# Nanobody mutants against a bacterial Clp protease subunit

The target is a bacterial ATP-dependent Clp protease proteolytic subunit.

Target sequence: MEPFHIGGQIAEGTDNAIFDAVARKIANGYRELTLTINSTGGCVGTSIAIYSMLRSLPIPVTTYVIGTCQSAAVLIFLAGSKRLITPSSTLMTHGPARQTSQSITLEVAEQIVEALKCDHHAMATIISERLGIDHDGALQYILSEHWFSAEEATKAKFATEISELCHESPILR

Starting nanobody (numbered sequentially, without an antibody scheme): QVQLVESGGGLVQAGGSLRLSCAASGSISKNFLIGWYRQAPGKQRELVAAIFSGSNTFYADSVKGRFTLSRDNAKNTVYLQMNSLKPEDTAVYYCNVLQKTDYWGQGTQVTVSS

Computed backbone of the complex, before any changes:
């Protein structure tokens, strides 16, 4: 069975793997999906693509943090209409960063600033929509690093419910 | 409620081409998935190709590079261009629209002779 899980870093190609897994599950008759998450984050663009695709599906999607959900992985978590988190899981939000291997001239610096502004706006927009808070409130979660216990993440509305994995869970079949 | 009308099936020699059409009528929601399934005798129905919302496409491995899915949004019509057909592509091809529930066409037979 193809895993429907995001573990580790979100890299280029993770979105294609998730798209393929979704198509296979729908083809096999699934009419609701659960995506488990244990990730420290990674590529912001890839995470937004996964978010957008999951939000566009005509069937219910549950996202389920079963370990940690950090940085860009939070965007994928927020795609779920139901957002479950195990009691021992953690969630962390911070602002996107960009790495460069080239010398930073004025032109390069200006390009990085513009890209980061776009990333911040996209992240804040997703957080604002999914938590039901205004854009400025959403920005507060990404202007600095915030760590959440499962209870704190639920109180802040990142998660909709705290839930333990159980033997009868669809993800353990 | 959605109604689906398939057309374009038939008999073709191996290496040939066919173009299937699926015209959808009725209420199509903003979020939908539309695609083609096929079922050969004695086998389970399998997804061949699908368009997700936002124009992302999926193709089964067995048809990648040979089949192309396209959509005419103005007519709510999806086309499956099937090139380099093989005898193993012989099946009844069904159009499907998924929006909260599945809607199926009646199927169109594709037969590929050697």
């Amino acid at each position: 069975m193809e895993p429907f899980h995001i573990g580790g870093q979100i890299a280029e190609g993770t979105d294609n793997a998730i798209f393929d897994a979704v198509a296979r599950k729908i083809a096999n008759g699934y009419r609701e999906l659960t995506l488990t998450i244990n990730s420290t984050g990674g590529c912001v663009g890839t995470s937004i693509a996964i978010y957008s695709m999951l939000r566009s599906l005509p069937i219910p999607v549950t996202t389920y943090v079963i370990g940690t959900c950090q940085s860009a992985a939070v965007l994928i978590f927020l795609a779920g209409s139901k957002r479950l988190i195990t009691p021992s899981s953690t969630l962390m939000t911070h602002g996107p960063a960009r790495q460069t291997s080239q010398s930073i001239t004025l032109e390069v610096a200006e390009q990085i600033v513009e890209a980061l502004k776009c990333d911040h706006h996209a992240m804040a927009t997703i957080i604002s929509e999914r938590l039901g808070i205004d854009h400025d409130g959403a920005l507060q979660y990404i202007l600095s690093e915030h760590w959440f216990s499962a209870e704190e993440a639920t109180k802040a509305k990142f998660a909709t419910e705290i839930s333990e994995l159980c033997h009868e869970s669809p993800i353990l079949r | 409620q959605v109604q689906l009308v398939e057309s374009g099936g038939g008999l073709v020699q191996a290496g040939g081409s066919l173009r299937l059409s699926c015209a959808a009528s009725g209420s199509i929601s903003k979020n939908f998935l539309i695609g083609w399934y096929r079922q050969a005798p004695g086998k389970q129905r399998e997804l061949v190709a699908a368009i997700f919302s936002g124009s992302n496409t999926f193709y089964a491995d067995s048809v990648k590079g040979r089949f192309t899915l396209s959509r005419d949004n103005a007519k709510n019509t999806v086309y499956l261009q099937m090139n380099s057909l093989k005898p193993e592509d012989t099946a009844v091809y069904y159009c499907n629209v998924l929006q909260k529930t599945d809607y199926w066409g009646q199927g169109t037979q594709v037969t590929v002779s050697s």

All structures and binding changes here were computed, and none was checked by experiment.

## 1. N56R/T57I/D102E

N56R/T57I/D102E was predicted to strengthen binding over the starting nanobody and became the baseline. In CDR2, N56 had made no lasting contact, whereas the longer, positive arginine lay against target F19 and formed a salt bridge with target D20. Position 57 stayed out of steady contact. In CDR3, E102 kept the aspartate's salt bridge to target R31 and also packed against it, while binder F52 picked up target I26. The added reach at 56 and 102 plausibly helped, but their shares could not be separated.

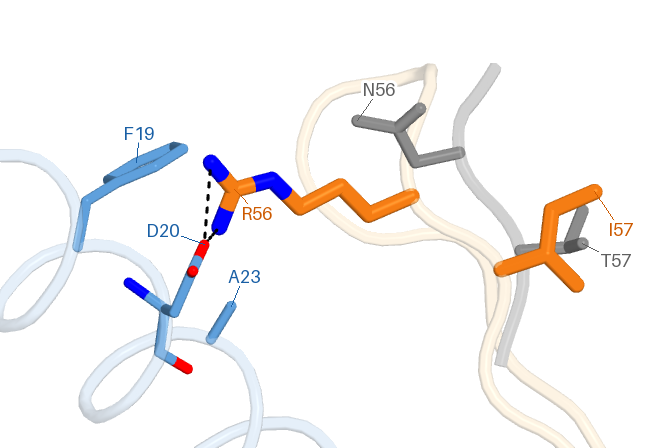
N56R/T57I near target F19, D20 and A23, with old side chains gray, new ones orange and target residues blue. Only one of the repeated predictions is pictured each time, with dashes for its possible hydrogen bonds; the text follows the consensus of the predictions, so the two can differ.

## 2. E102H

E102H was predicted to weaken binding sharply. The glutamate had paired with target R31, and the mutant could not be placed reliably on the target. Histidine is shorter and never negative, so losing that charge pairing was the likely cause.

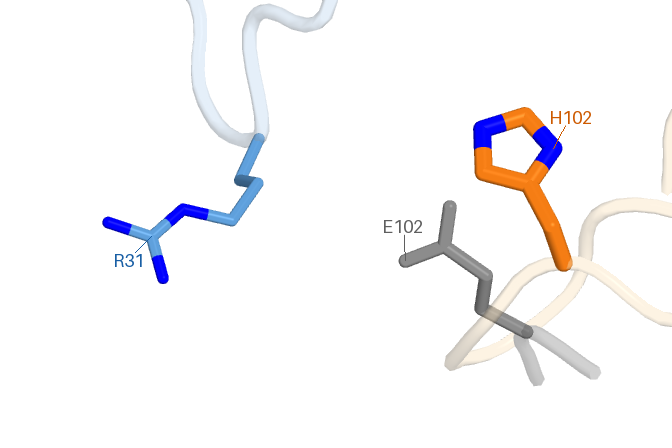
E102H beside target R31.

## 3. F52G/F58L/L98F

F52G/F58L/L98F was expected to hurt badly, and it gave no trustworthy complex. In CDR2, F52 had covered target F19, A23 and I26, and F58 had covered A23, R24 and A27 on the same helix. In CDR3, L98 had rested on target R31 and P58. Removing two rings from the helix probably cost much of the packing, though the bulkier F98 may also have interfered.

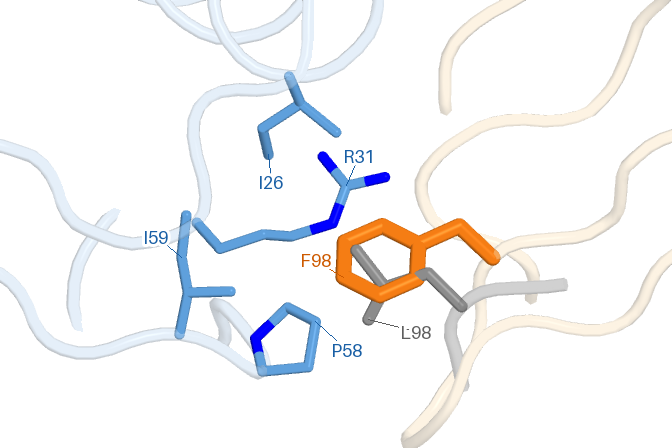
L98F among target I26, R31, P58 and I59.

## 4. F58W

F58W was predicted to boost binding greatly, making this mutant the new baseline. Phenylalanine had touched target A23, R24 and A27. Tryptophan kept the first two, exchanged A27 for F19 and hydrogen-bonded to target D20. Its broad indole ring, with an NH donor, seemed well suited to a helix face where an acid sits beside hydrophobic residues. In this baseline, binder R56 hydrogen-bonded to target N16 instead of pairing with D20.

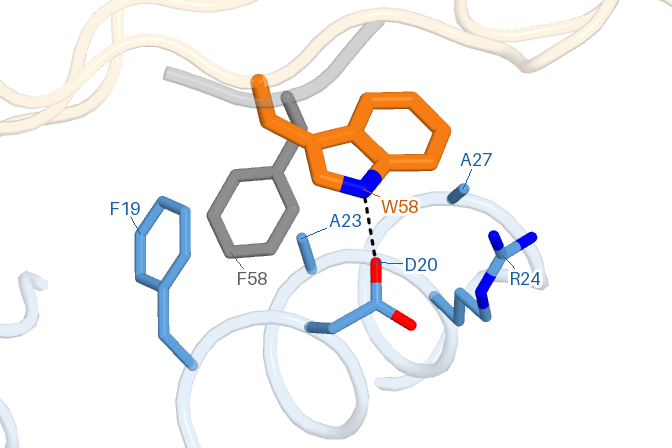
F58W against target F19, D20, A23, R24 and A27.

## 5. N31S/R56K/L98H

For N31S/R56K/L98H, the prediction was greatly diminished binding, with no dependable model of the complex. Binder N31, in CDR1, had touched target S56. Binder R56 had engaged target N16 and F19, and L98 had lain against target R31, P58 and I59. Lysine lacks arginine's flat hydrogen-bonding group, and histidine is more polar than leucine, but no single replacement could be blamed.

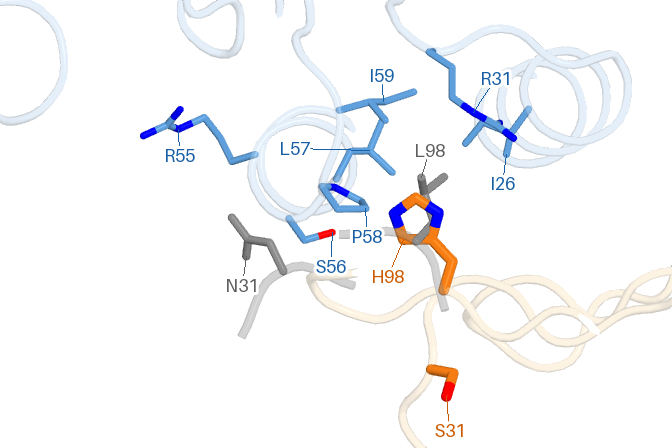
L98H and N31S near target R31, S56, P58 and I59.

## 6. R56S

R56S was predicted to weaken binding. Serine still touched target F19 but lost the hydrogen bond to target N16, presumably because it was too short. Elsewhere, binder Y37 in the framework lost its hydrogen bond to target R31, and binder F52 came off target I26.

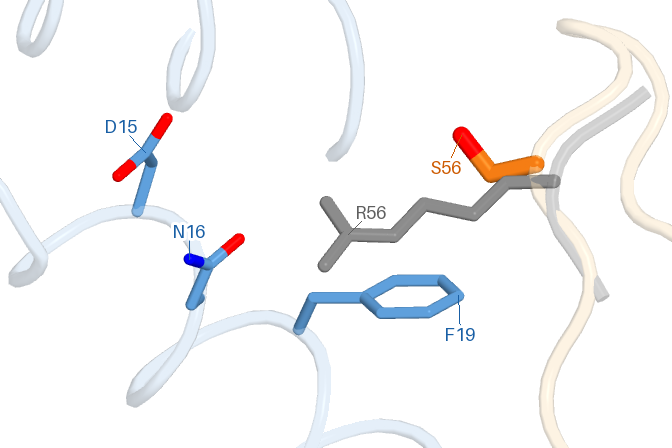
R56S near target D15, N16 and F19.

## 7. W58Y

W58Y was also expected to hurt. Of tryptophan's contacts with target F19, D20, A23 and R24, tyrosine retained only A23. Its hydroxyl can donate a hydrogen bond but made none to D20, suggesting that the indole's size and donor position both mattered.

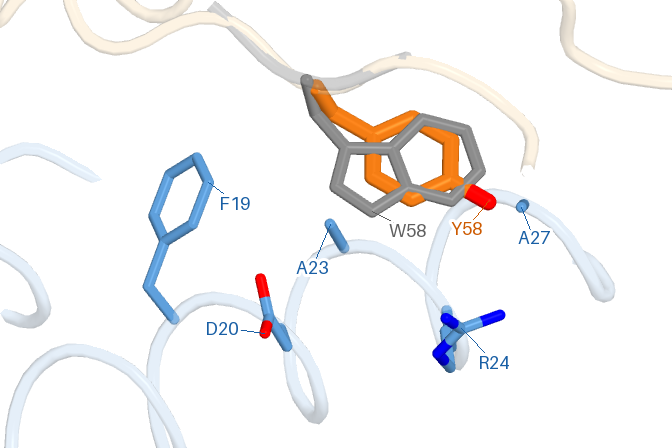
W58Y facing target F19, D20, A23, R24 and A27.

## 8. F32M

F32M left predicted binding about the same, and the baseline stood. This CDR1 phenylalanine had only grazed target S56 and P58, and methionine made no persistent contact. There was apparently little to lose.

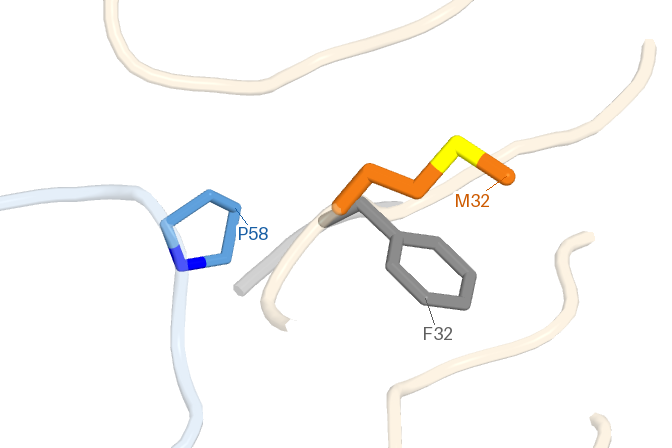
F32M near target P58.

## 9. R56F

R56F was predicted to diminish binding. The ring packed against target F19 but could not replace the hydrogen bond to target N16. Binder F52 and W58 both left F19, picking up packing with target V22 and D20 respectively, and the bond from binder Y37 to target R31 disappeared. Together with the serine result, this suggested that touching F19 was not enough, and that arginine's long polar reach or its charge mattered.

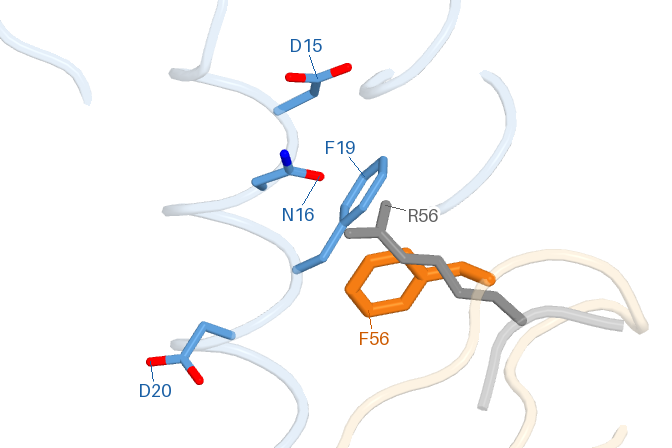
R56F beside target D15, N16, F19 and D20.

## 10. F32L/S53N/L98Q

A large drop in binding was predicted for F32L/S53N/L98Q, whose placement on the target was uncertain. Binder F32 had been peripheral, but S53 in CDR2 had hydrogen-bonded to the backbone of target S56, and L98 had covered target R31, P58 and I59. Asparagine may have been too large for that close bond, or glutamine too polar for that patch.

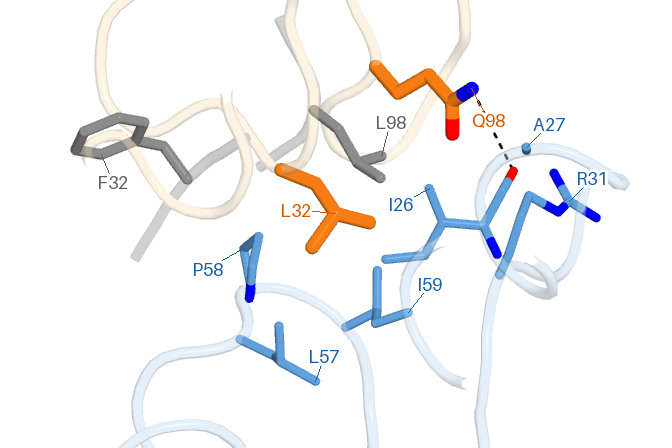
L98Q and F32L near target R31, L57, P58 and I59.

## 11. F32W

F32W was expected neither to help nor to hurt, and was not kept. Tryptophan skimmed target S56 and P58 just as phenylalanine had. Extra bulk seemed to buy nothing at this edge of the interface.

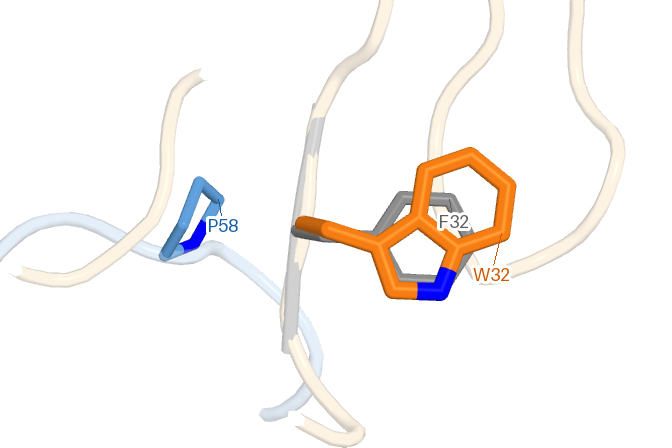
F32W near target P58.

## 12. F32L/L33G/I57L

F32L/L33G/I57L was predicted to weaken binding severely and yielded no credible complex. Binder F32 and I57 had been at the fringes, the latter just brushing target F19, whereas L33 in CDR1 had packed against target I26. Glycine removes that side chain and loosens the backbone, making L33G the likeliest culprit, although it was not tested alone.

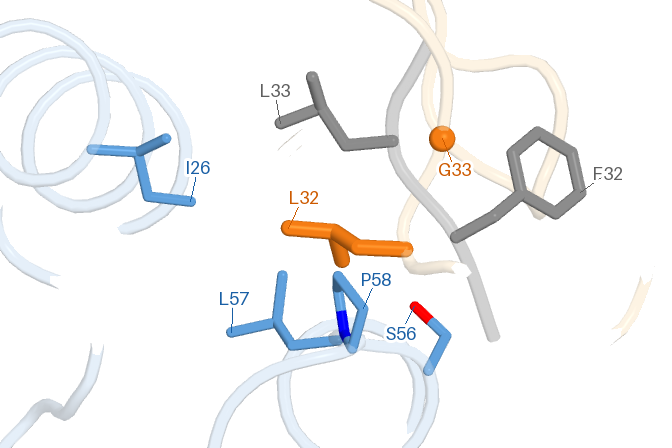
F32L and L33G near target I26, S56, L57 and P58, with the mutant laid onto the baseline's pose.

## 13. R56K/W58F/L98Q

R56K/W58F/L98Q was expected to hurt substantially, and no convincing binding mode emerged. It changed the residues that had hydrogen-bonded to target N16 and D20, along with the leucine on target R31, P58 and I59. W58F reversed an earlier large predicted gain and probably contributed. The effects of lysine and glutamine remained unresolved.

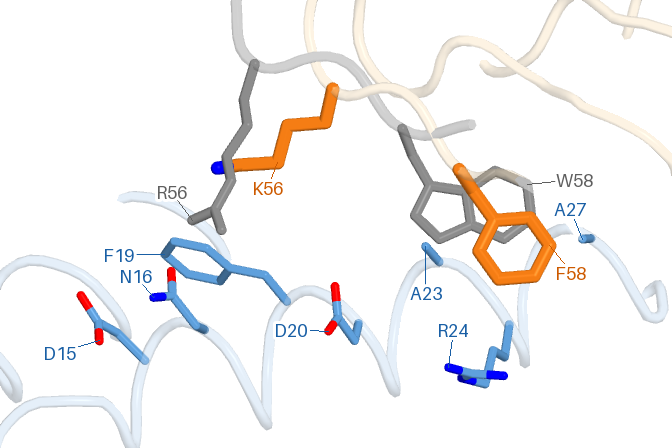
W58F and R56K along target N16, F19, D20, A23 and R24.

## 14. L33F

With L33F, predicted binding was essentially unchanged, so the baseline remained. Phenylalanine kept leucine's contact with target I26 and added P58. Binder N31 gained a hydrogen bond to the backbone of target S56, and binder W58 added packing on target D20. However, binder F52 traded target I26 for V22, and binder Y37 lost its bond to target R31. The gains and losses may have cancelled.

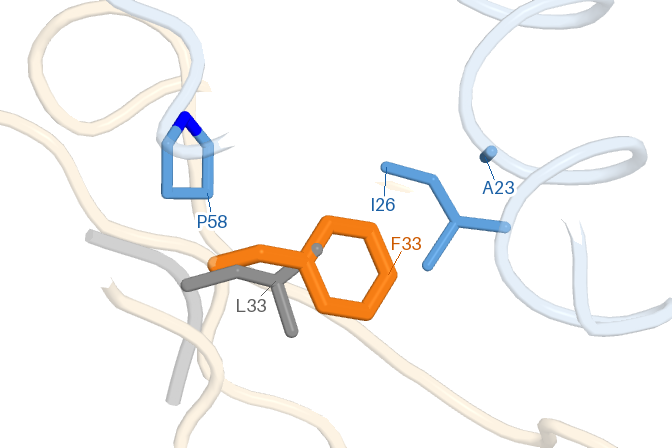
L33F among target A23, I26 and P58.

## 15. F52W/R56V/E102W

F52W/R56V/E102W was predicted to diminish binding markedly, leaving no reliable complex to inspect. Binder F52 had fitted against target F19, A23, I26 and L57, where tryptophan may have been too large. Valine could not supply R56's hydrogen bond to target N16, nor tryptophan E102's salt bridge to target R31. Any of these could have contributed.

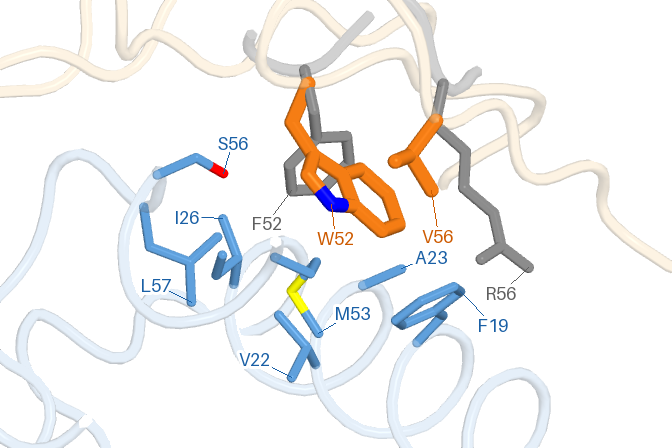
F52W and R56V near target F19, A23, I26 and L57.

## 16. I57K

I57K made no appreciable difference to predicted binding and was set aside. Like isoleucine, lysine only brushed target F19. Tolerance of such different chemistry suggested that this side chain sat largely outside the interface.

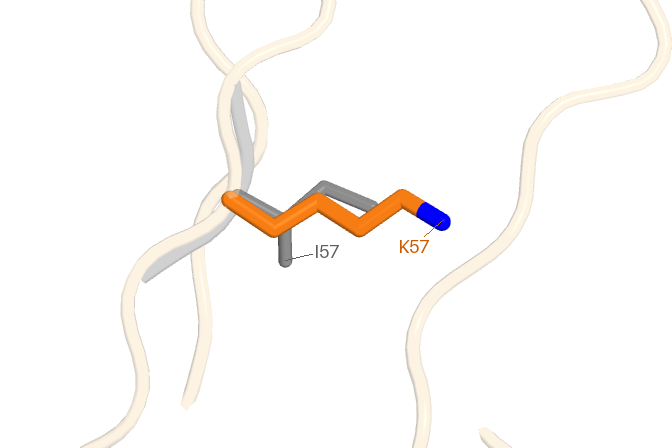
I57K, with no target residue close enough to be drawn.

## 17. L33I

L33I was predicted to strengthen binding and became the baseline. Leucine had packed against target I26, whereas isoleucine lay against target P58, which binder N31 now touched as well. Branching nearer the backbone may have seated CDR1 better on this loop. The contacts alone did not explain the gain, since phenylalanine had also reached P58 without a predicted benefit.

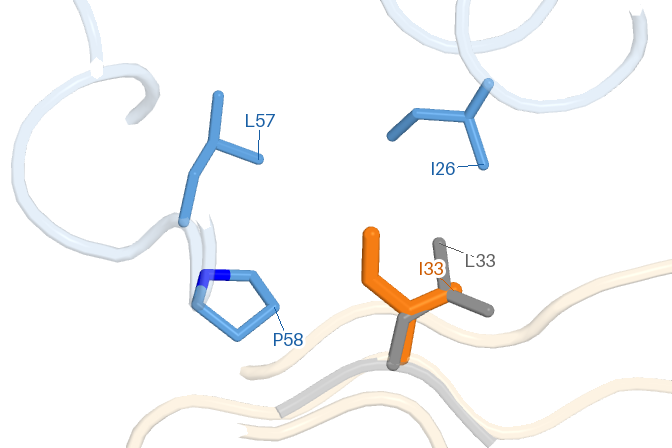
L33I near target I26, L57 and P58.

## What this target wants from a binder

The best design carried L33I/N56R/T57I/F58W/D102E. It was predicted to bind far more strongly than the starting nanobody, with a confidently modelled interface.

Final sequence: QVQLVESGGGLVQAGGSLRLSCAASGSISKNFIIGWYRQAPGKQRELVAAIFSGSRIWYADSVKGRFTLSRDNAKNTVYLQMNSLKPEDTAVYYCNVLQKTEYWGQGTQVTVSS

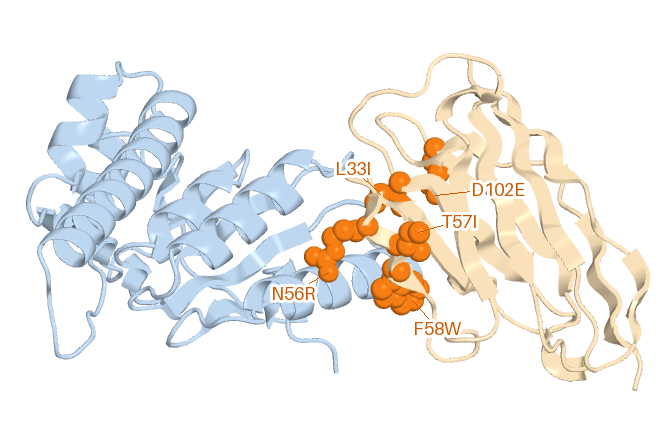
The final complex, with the target pale blue, the binder pale orange and side chains that differ from the start as orange spheres.

On the target helix spanning N16 to A27, the predictions favored aromatic packing combined with hydrogen bonds. Binder W58, which covered target F19, A23 and R24 while bonding to D20, gave the largest gain from a single replacement. Binder R56 reached target N16 and F19, with F52 covering the adjoining hydrophobic surface. The unchanged framework added L47 against target A27 and a salt bridge from D61 to target R24.

Around the target's loops, the predictions favored isoleucine at binder position 33 against target P58, and an acid at 102 opposite target R31. Binder N31, Y37, S53 and L98 completed this side. Keeping F52, S53 and L98 looked prudent, though they were only ever changed alongside other residues. Binder positions 32 and 57 tolerated the single replacements tried and offered no predicted gain.

The predictions argued against a smaller ring at 58, serine or phenylalanine at 56, and loss of the acid at 102. They also disfavored every combination that put glycine at 33 or 52, or replaced L98.